The target is the large ribosomal subunit protein uL13c from the PX clade, or possibly one domain of it. Its site spans several helices and adjoining loops, mixing hydrophobic side chains and glycines with arginines and lysines.

Target sequence: MKDTFIPSKLDLKQQWYIIDAKDKCLGRLATEVSNLLRGKNKSIFTPSQDVGDYIIIVNASQINVSGKKRVQKLYFRHSGRPGGKTVESFEDLQIRIPERILEKAIKGMLPKNRLGRKLFTKLKVYKGEEHPHMSQKPQKIEL

The starting design is a 68-residue minibinder with two helices: GEEEEEEDEEEEEEIEEEYIELIALYGLYYSLYEEAKEEEGGPELIKELEEKVEEAEERLEEFLEENQ

All structures and outcomes here are computed predictions, untested by experiment. Each round alters the incumbent, the best design so far, and substitutions always refer to the binder.

## Round 1

Q: What happens to binding with Glu12Leu + Glu21Asp + Ser31Asn?

A: Predicted binding deteriorates. In the incumbent, Glu12 forms a salt bridge with target Lys85, Glu21 lies against target Lys104, and Ser31 hydrogen-bonds to the backbone of target Gly27. Leucine cannot keep that salt bridge, but the variant has no reliable placement, so the cause stays open.

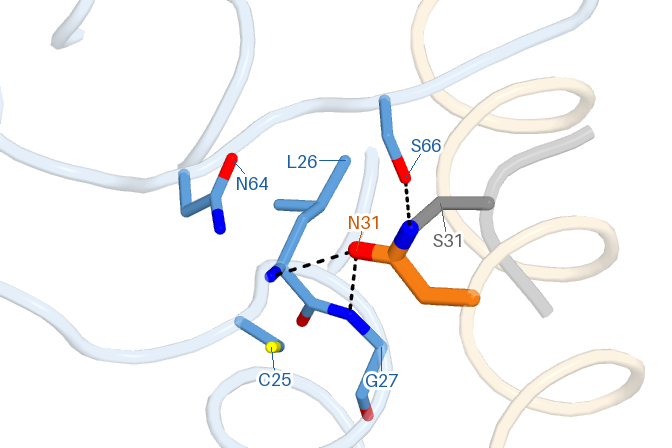
Ser31Asn near target Leu26, Gly27 and Ser66, with the old side chain gray, the new one orange and target residues blue. Throughout, dashed lines are the polar contacts of just the one model drawn; some don't hold up in repeat predictions, and the text doesn't count them.

## Round 2

Q: Is Leu32Gly an improvement or a regression?

A: A predicted regression. Leu32, in the first helix, covers target Gly27, whereas glycine makes no lasting contact. Binder Ser31 and Glu35 also lose their hydrogen bonds to that backbone, although Glu35 gains a salt bridge with target Arg28. Leucine may steady this patch through both packing and its preference for helices.

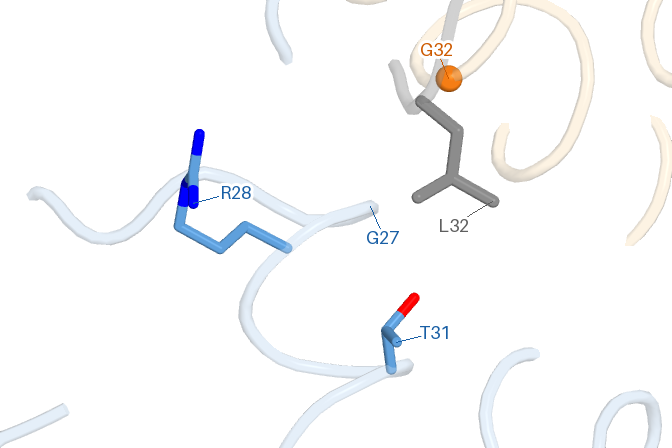
Leu32Gly beside target Gly27, Arg28 and Thr31.

## Round 3

Q: What is Glu17Arg + Tyr19Arg + Glu35Asp likely to do to binding?

A: Likely diminish it greatly, with no dependable pose remaining. Previously, Glu17 pairs with target Arg100, Tyr19 rests on target Val87 and Glu88, and Glu35 hydrogen-bonds to the backbone of target Gly27 and Arg28. Charge repulsion at position 17 is plausible but not isolated.

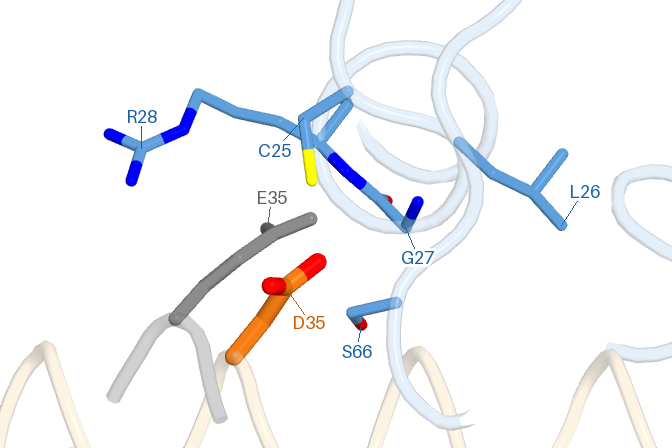
Glu35Asp near target Cys25, Gly27 and Arg28.

## Round 4

Q: Is Glu16Trp + Glu21Ser + Ala24Leu an upgrade?

A: No, it is a large predicted downgrade. The incumbent's Glu16 sits near the like-charged target Glu88, Glu21 touches target Lys104, and Ala24 fits against target Ile101 and Lys104. Leucine might crowd that spot, though the variant's position is too uncertain to tell.

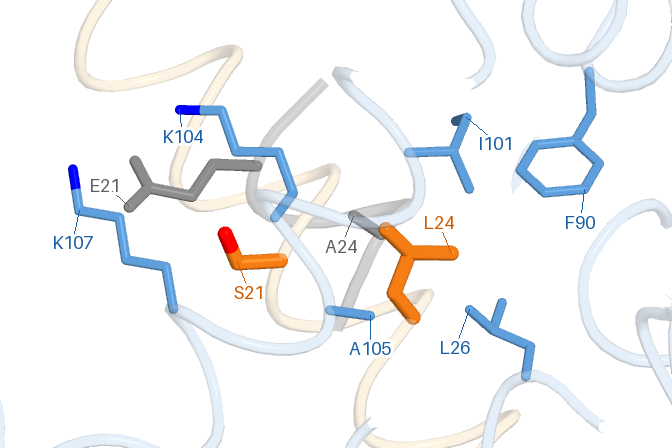
Ala24Leu and Glu21Ser near target Ile101, Lys104 and Ala105.

## Round 5

Q: What does Glu17Asp do to the interaction?

A: It is predicted to tighten it, and this variant becomes the incumbent. Glutamate forms a salt bridge with target Arg100, while aspartate pairs with both Arg100 and Lys104. The shorter side chain apparently places the same negative charge better between these basic residues.

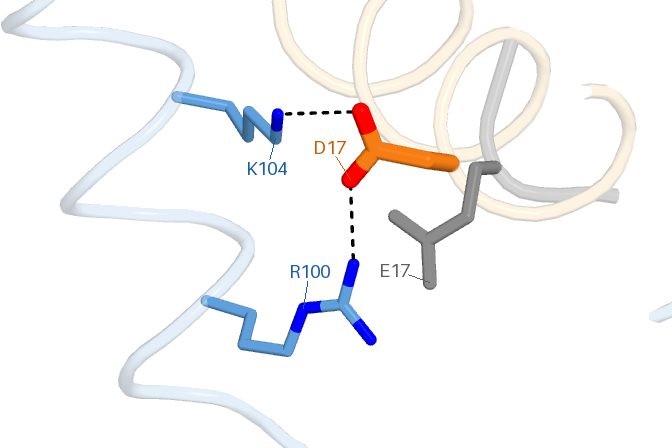
Glu17Asp with target Arg100 and Lys104.

## Round 6

Q: What happens to binding with Ile23Val?

A: It probably deteriorates. Both side chains touch target Phe90 and Leu93, so the contacts do not explain the drop. Valine, one carbon smaller, may fill this hydrophobic patch less completely.

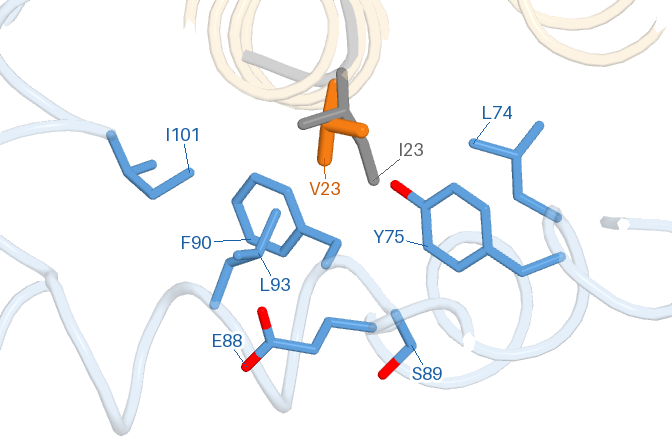
Ile23Val near target Phe90 and Leu93.

## Round 7

Q: Does Glu21Lys + Gly27Ser + Glu34Gln improve on the incumbent or regress?

A: It regresses sharply in the prediction and cannot be placed with confidence. Lysine puts a positive charge where Glu21 meets target Lys104. Serine adds a hydroxyl where binder Gly27 grazes the hydrophobic target Leu26 and Phe90, and Glu34 loses its charge beside target Ser66. Any of these could contribute.

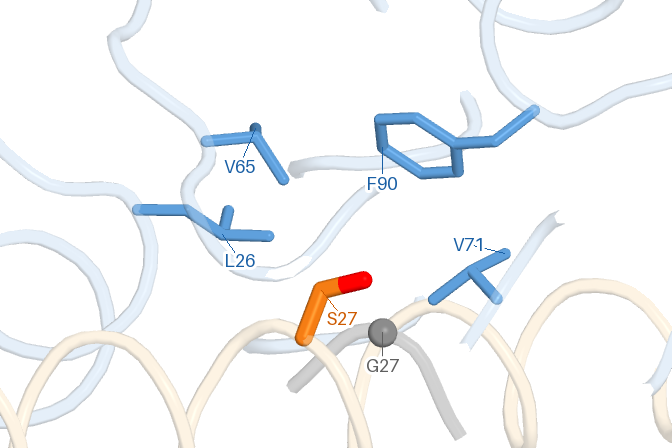
Binder Gly27Ser near target Leu26, Val65, Val71 and Phe90.

## Round 8

Q: What is Leu32Tyr likely to do to binding?

A: Likely diminish it substantially. Tyrosine still lies on target Gly27, but binder Ser31 shifts its hydrogen bond from that residue's backbone to the backbone of target Ser66. The larger ring may disturb how the helix sits.

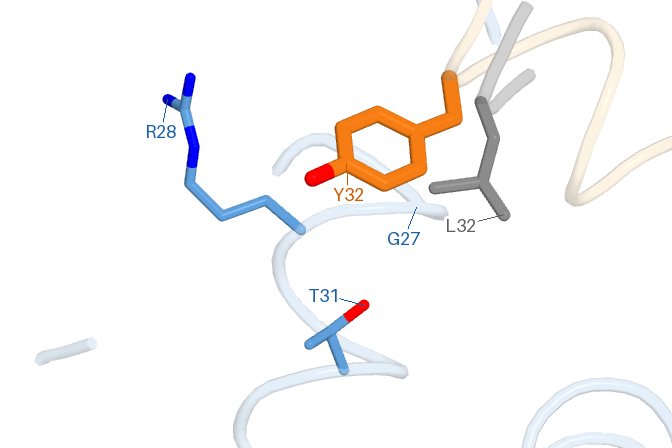
Leu32Tyr beside target Gly27, Arg28 and Thr31.

## Round 9

Q: Is Glu39Arg an upgrade?

A: No, it is a predicted sideways move, and the incumbent stays. A salt bridge with target Arg28 gives way to neighbouring positive charges, and binder Tyr30 and Leu64 lose contact with target Gly67 and His78, respectively. These losses make little difference, perhaps because the charge pair is exposed to water.

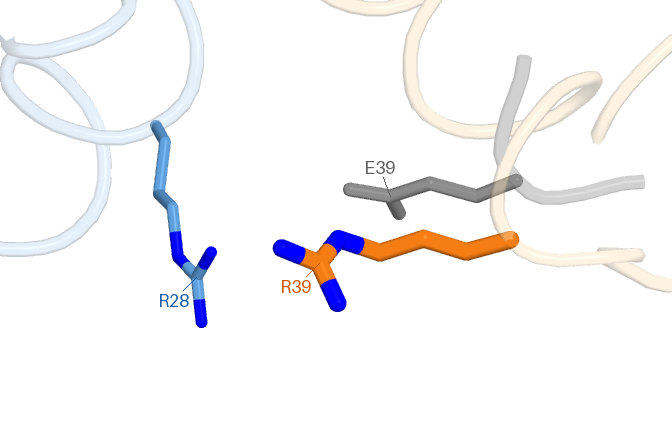
Glu39Arg beside target Arg28.

## Round 10

Q: What does Ile23Val + Ala24Leu + Leu60Phe do to the interaction?

A: It is predicted to loosen it severely, leaving no trustworthy pose. Ile23Val is already unfavorable alone, and Ala24Leu again adds bulk facing target Ile101 and Lys104. Leu60, in the second helix, has no persistent target contact beforehand. Their shares cannot be separated.

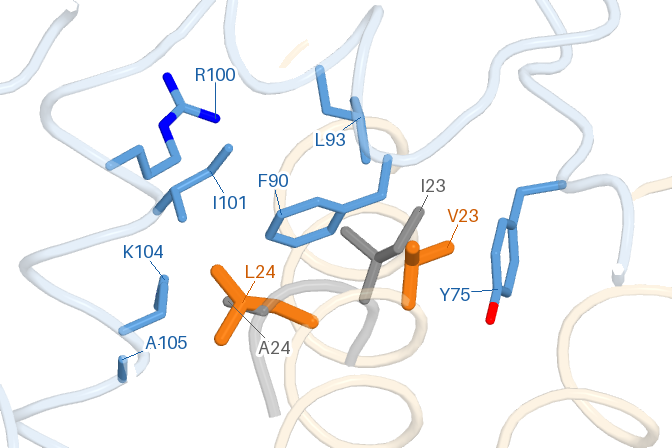
Ala24Leu and Ile23Val near target Phe90, Leu93, Ile101 and Lys104.

## Round 11

Q: What happens to binding with Leu32Thr?

A: It probably deteriorates greatly, and the binder finds no convincing position. Threonine is shorter, more polar and less suited to helices than leucine. Taken with glycine and tyrosine, this suggests that covering target Gly27 calls for leucine's particular size and shape.

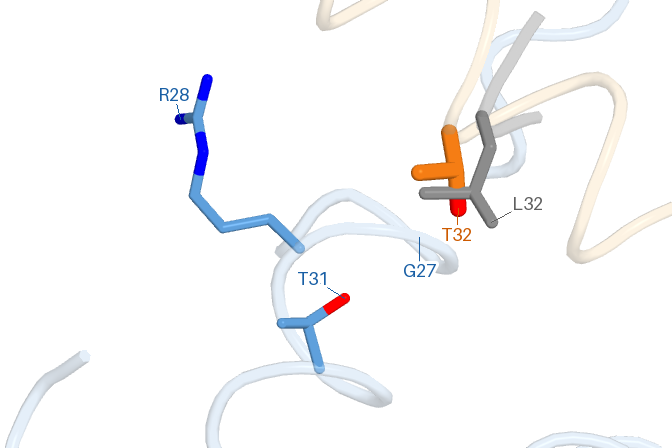
Leu32Thr beside target Gly27, Arg28 and Thr31.

## Round 12

Q: Is Asp17Asn + Glu35Arg + Leu64Trp an improvement or a regression?

A: A large predicted regression. Asparagine removes the charge that pairs with target Arg100 and Lys104, arginine brings positive charge near target Arg28, and tryptophan enlarges the residue touching target His78. Each could hurt, but the pose is too doubtful to say which does.

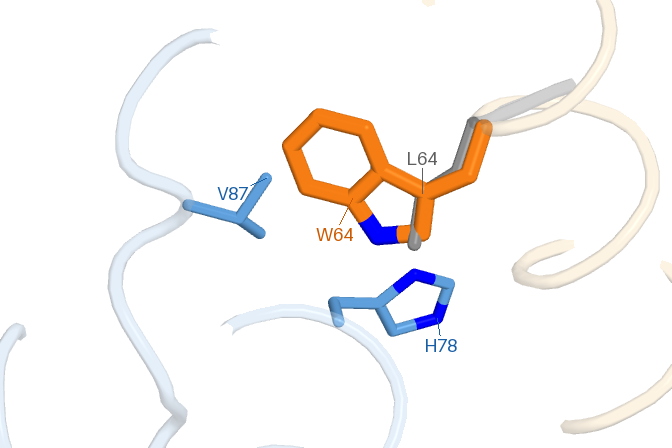
Leu64Trp near target His78 and Val87, with the variant laid onto the earlier design's pose.

## Round 13

Q: What is Ala24Gly + Gly27Leu + Glu35Ile likely to do to binding?

A: Likely enhance it, and all three substitutions are carried forward. Binder Leu27 reaches target Val65, Gly67 and Phe90, where glycine offered almost nothing. Ile35 trades glutamate's hydrogen bonds for packing against target Cys25, Gly27 and Arg28. Gly24 only brushes target Ile101, Lys104 and Ala105, while binder Ile20 gains contact with Ile101 and Lys104, and binder Leu28 with target Gly108. Added hydrophobic contact and a closer fit may explain the gain, but no substitution is tested alone.

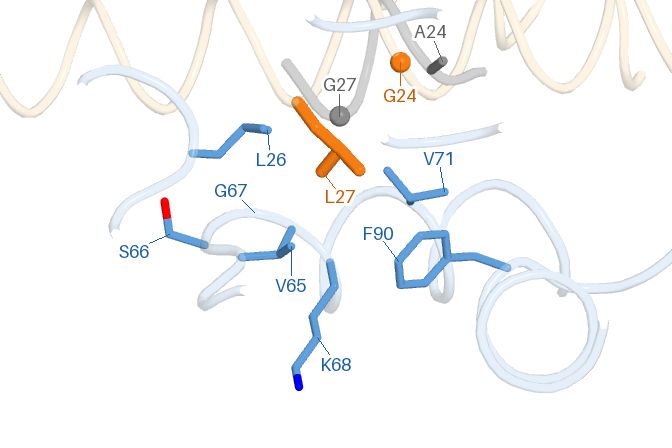
Binder Gly27Leu and Ala24Gly, with target Val65, Gly67 and Phe90.

## Round 14

Q: Is Glu21Met + Leu28Met + Ser31Glu an upgrade?

A: No, it is a steep predicted downgrade. Met21 keeps target Lys104 and adds Gly108, while Glu31 adds hydrogen bonds to target Leu26 and Ser66. However, Met28 keeps target Met109 but exchanges Ala105 and Gly108 for Gly27 and Ala30, and binder Glu34 loses its bond to Ser66. The new contacts may come at the cost of the original fit.

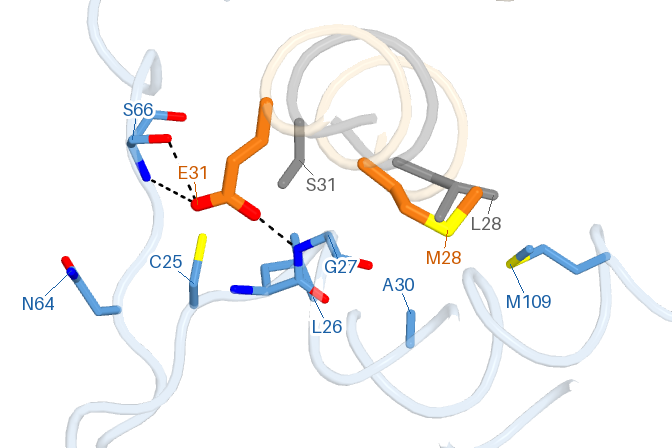
Ser31Glu and Leu28Met near target Leu26, Gly27, Ser66 and Met109.

## Round 15

Q: What does Ile15Leu + Glu39Ile + Glu57Phe do to the interaction?

A: It is expected to loosen it greatly. Position 15 loses a faint contact with target Val87, and position 39 its salt bridge with target Arg28, which seems dispensable in round 9. Phe57 touches target Gly27, whereas Glu57 lay on target Leu74, and binder Leu27 leaves target Val65 and Gly67. Together these suggest that the binder shifts on the site.

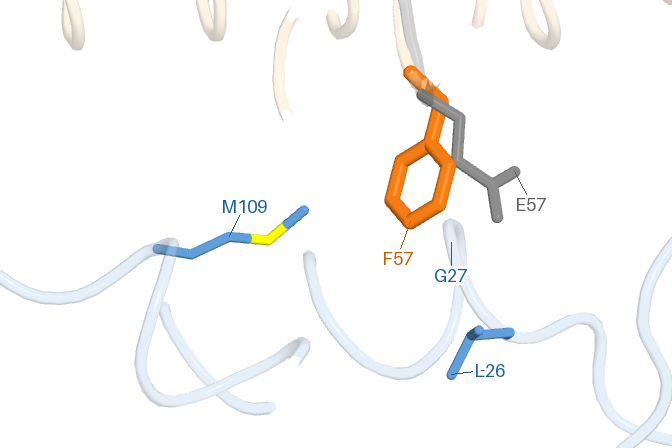
Glu57Phe near target Leu26, Gly27 and Met109, with the old binder laid onto the new pose.

## Round 16

Q: What happens to binding with Leu28Glu + Glu61Asp + Gln68Thr?

A: It probably deteriorates badly. Glu28 touches target Gly27 and Met109 but loses Ala105 and Gly108. Asp61 retains the salt bridge to target Arg77 and hydrogen bonding to His78, though not the packing on Leu74 and His78. The last residue makes only glancing contacts either way. Charge in the nonpolar patch at position 28 is a plausible, unproven cause.

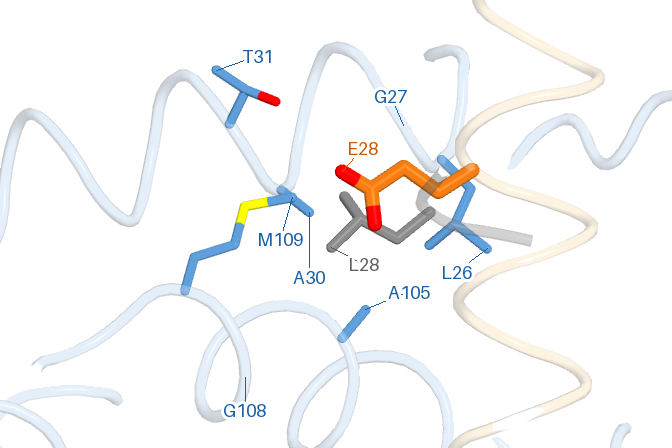
Leu28Glu near target Gly27, Ala105, Gly108 and Met109.

## Round 17

Q: Does Tyr19Lys + Gly24Ala + Asn67Tyr improve on the incumbent or regress?

A: It is predicted to regress heavily, with no settled pose. Lysine replaces a ring that lies on target Val87, Glu88 and Leu93 and hydrogen-bonds to the Glu88 backbone. Alanine restores a methyl facing target Ile101, and tyrosine replaces a loop residue whose backbone bonds to target Thr86. Losing the Tyr19 ring may matter, as in round 3, but neither round isolates it.

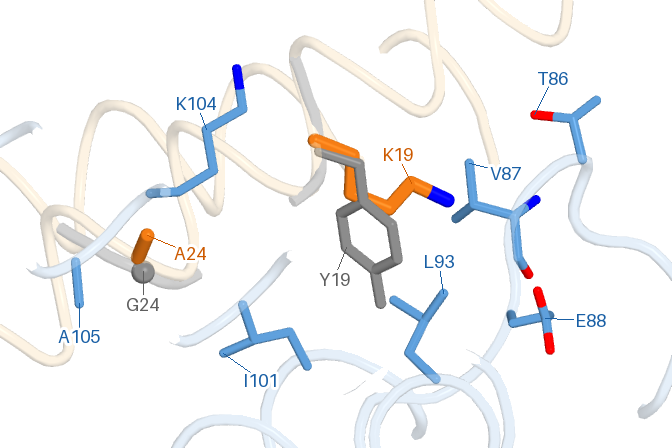
Tyr19Lys and Gly24Ala near target Val87, Glu88, Leu93 and Ile101, with the variant laid onto the earlier design's pose.

## What the target wants

The best design comes from round 13 and carries Glu17Asp + Ala24Gly + Gly27Leu + Glu35Ile. Its interface is modelled with confidence, and its predicted binding is far better than that of the starting design.

Final sequence: GEEEEEEDEEEEEEIEDEYIELIGLYLLYYSLYEIAKEEEGGPELIKELEEKVEEAEERLEEFLEENQ

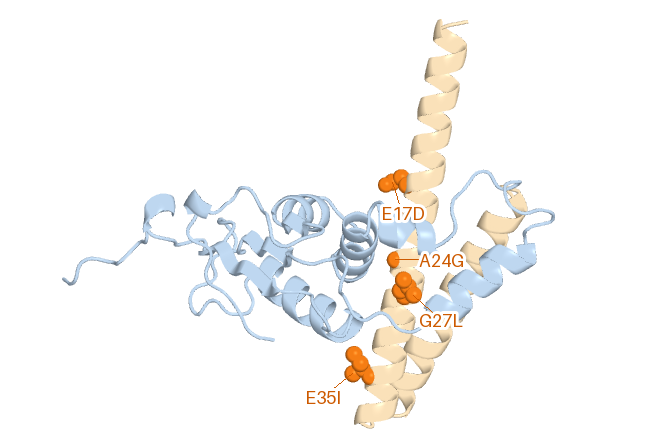
The final complex, with the target pale blue, the binder pale orange and side chains that differ from the start as orange spheres.

The predictions favor a largely hydrophobic face on the binder's first helix. The clearest preferences, from single substitutions, are Leu32 over target Gly27, Ile23 against target Phe90, and Asp17 pairing with target Arg100 and Lys104. Gly24, Leu27 and Ile35 are favored as a set, combining a minimal residue with nonpolar side chains that reach target Val65, Phe90 and Cys25.

Binder Tyr19, Ile20, Leu28 and the backbone-binding Ser31 also carry the modelled interface, supported by Glu61 and Leu64 of the second helix around target Leu74, Arg77 and His78, though none is tested alone. Position 39 accepts either charge.

The predictions argue against glycine, threonine or tyrosine at 32 and valine at 23. More tentatively, because the evidence comes from combined substitutions, they discourage bulk at 24, loss of the negative charge at 17, and charged replacements for Tyr19 or Leu28.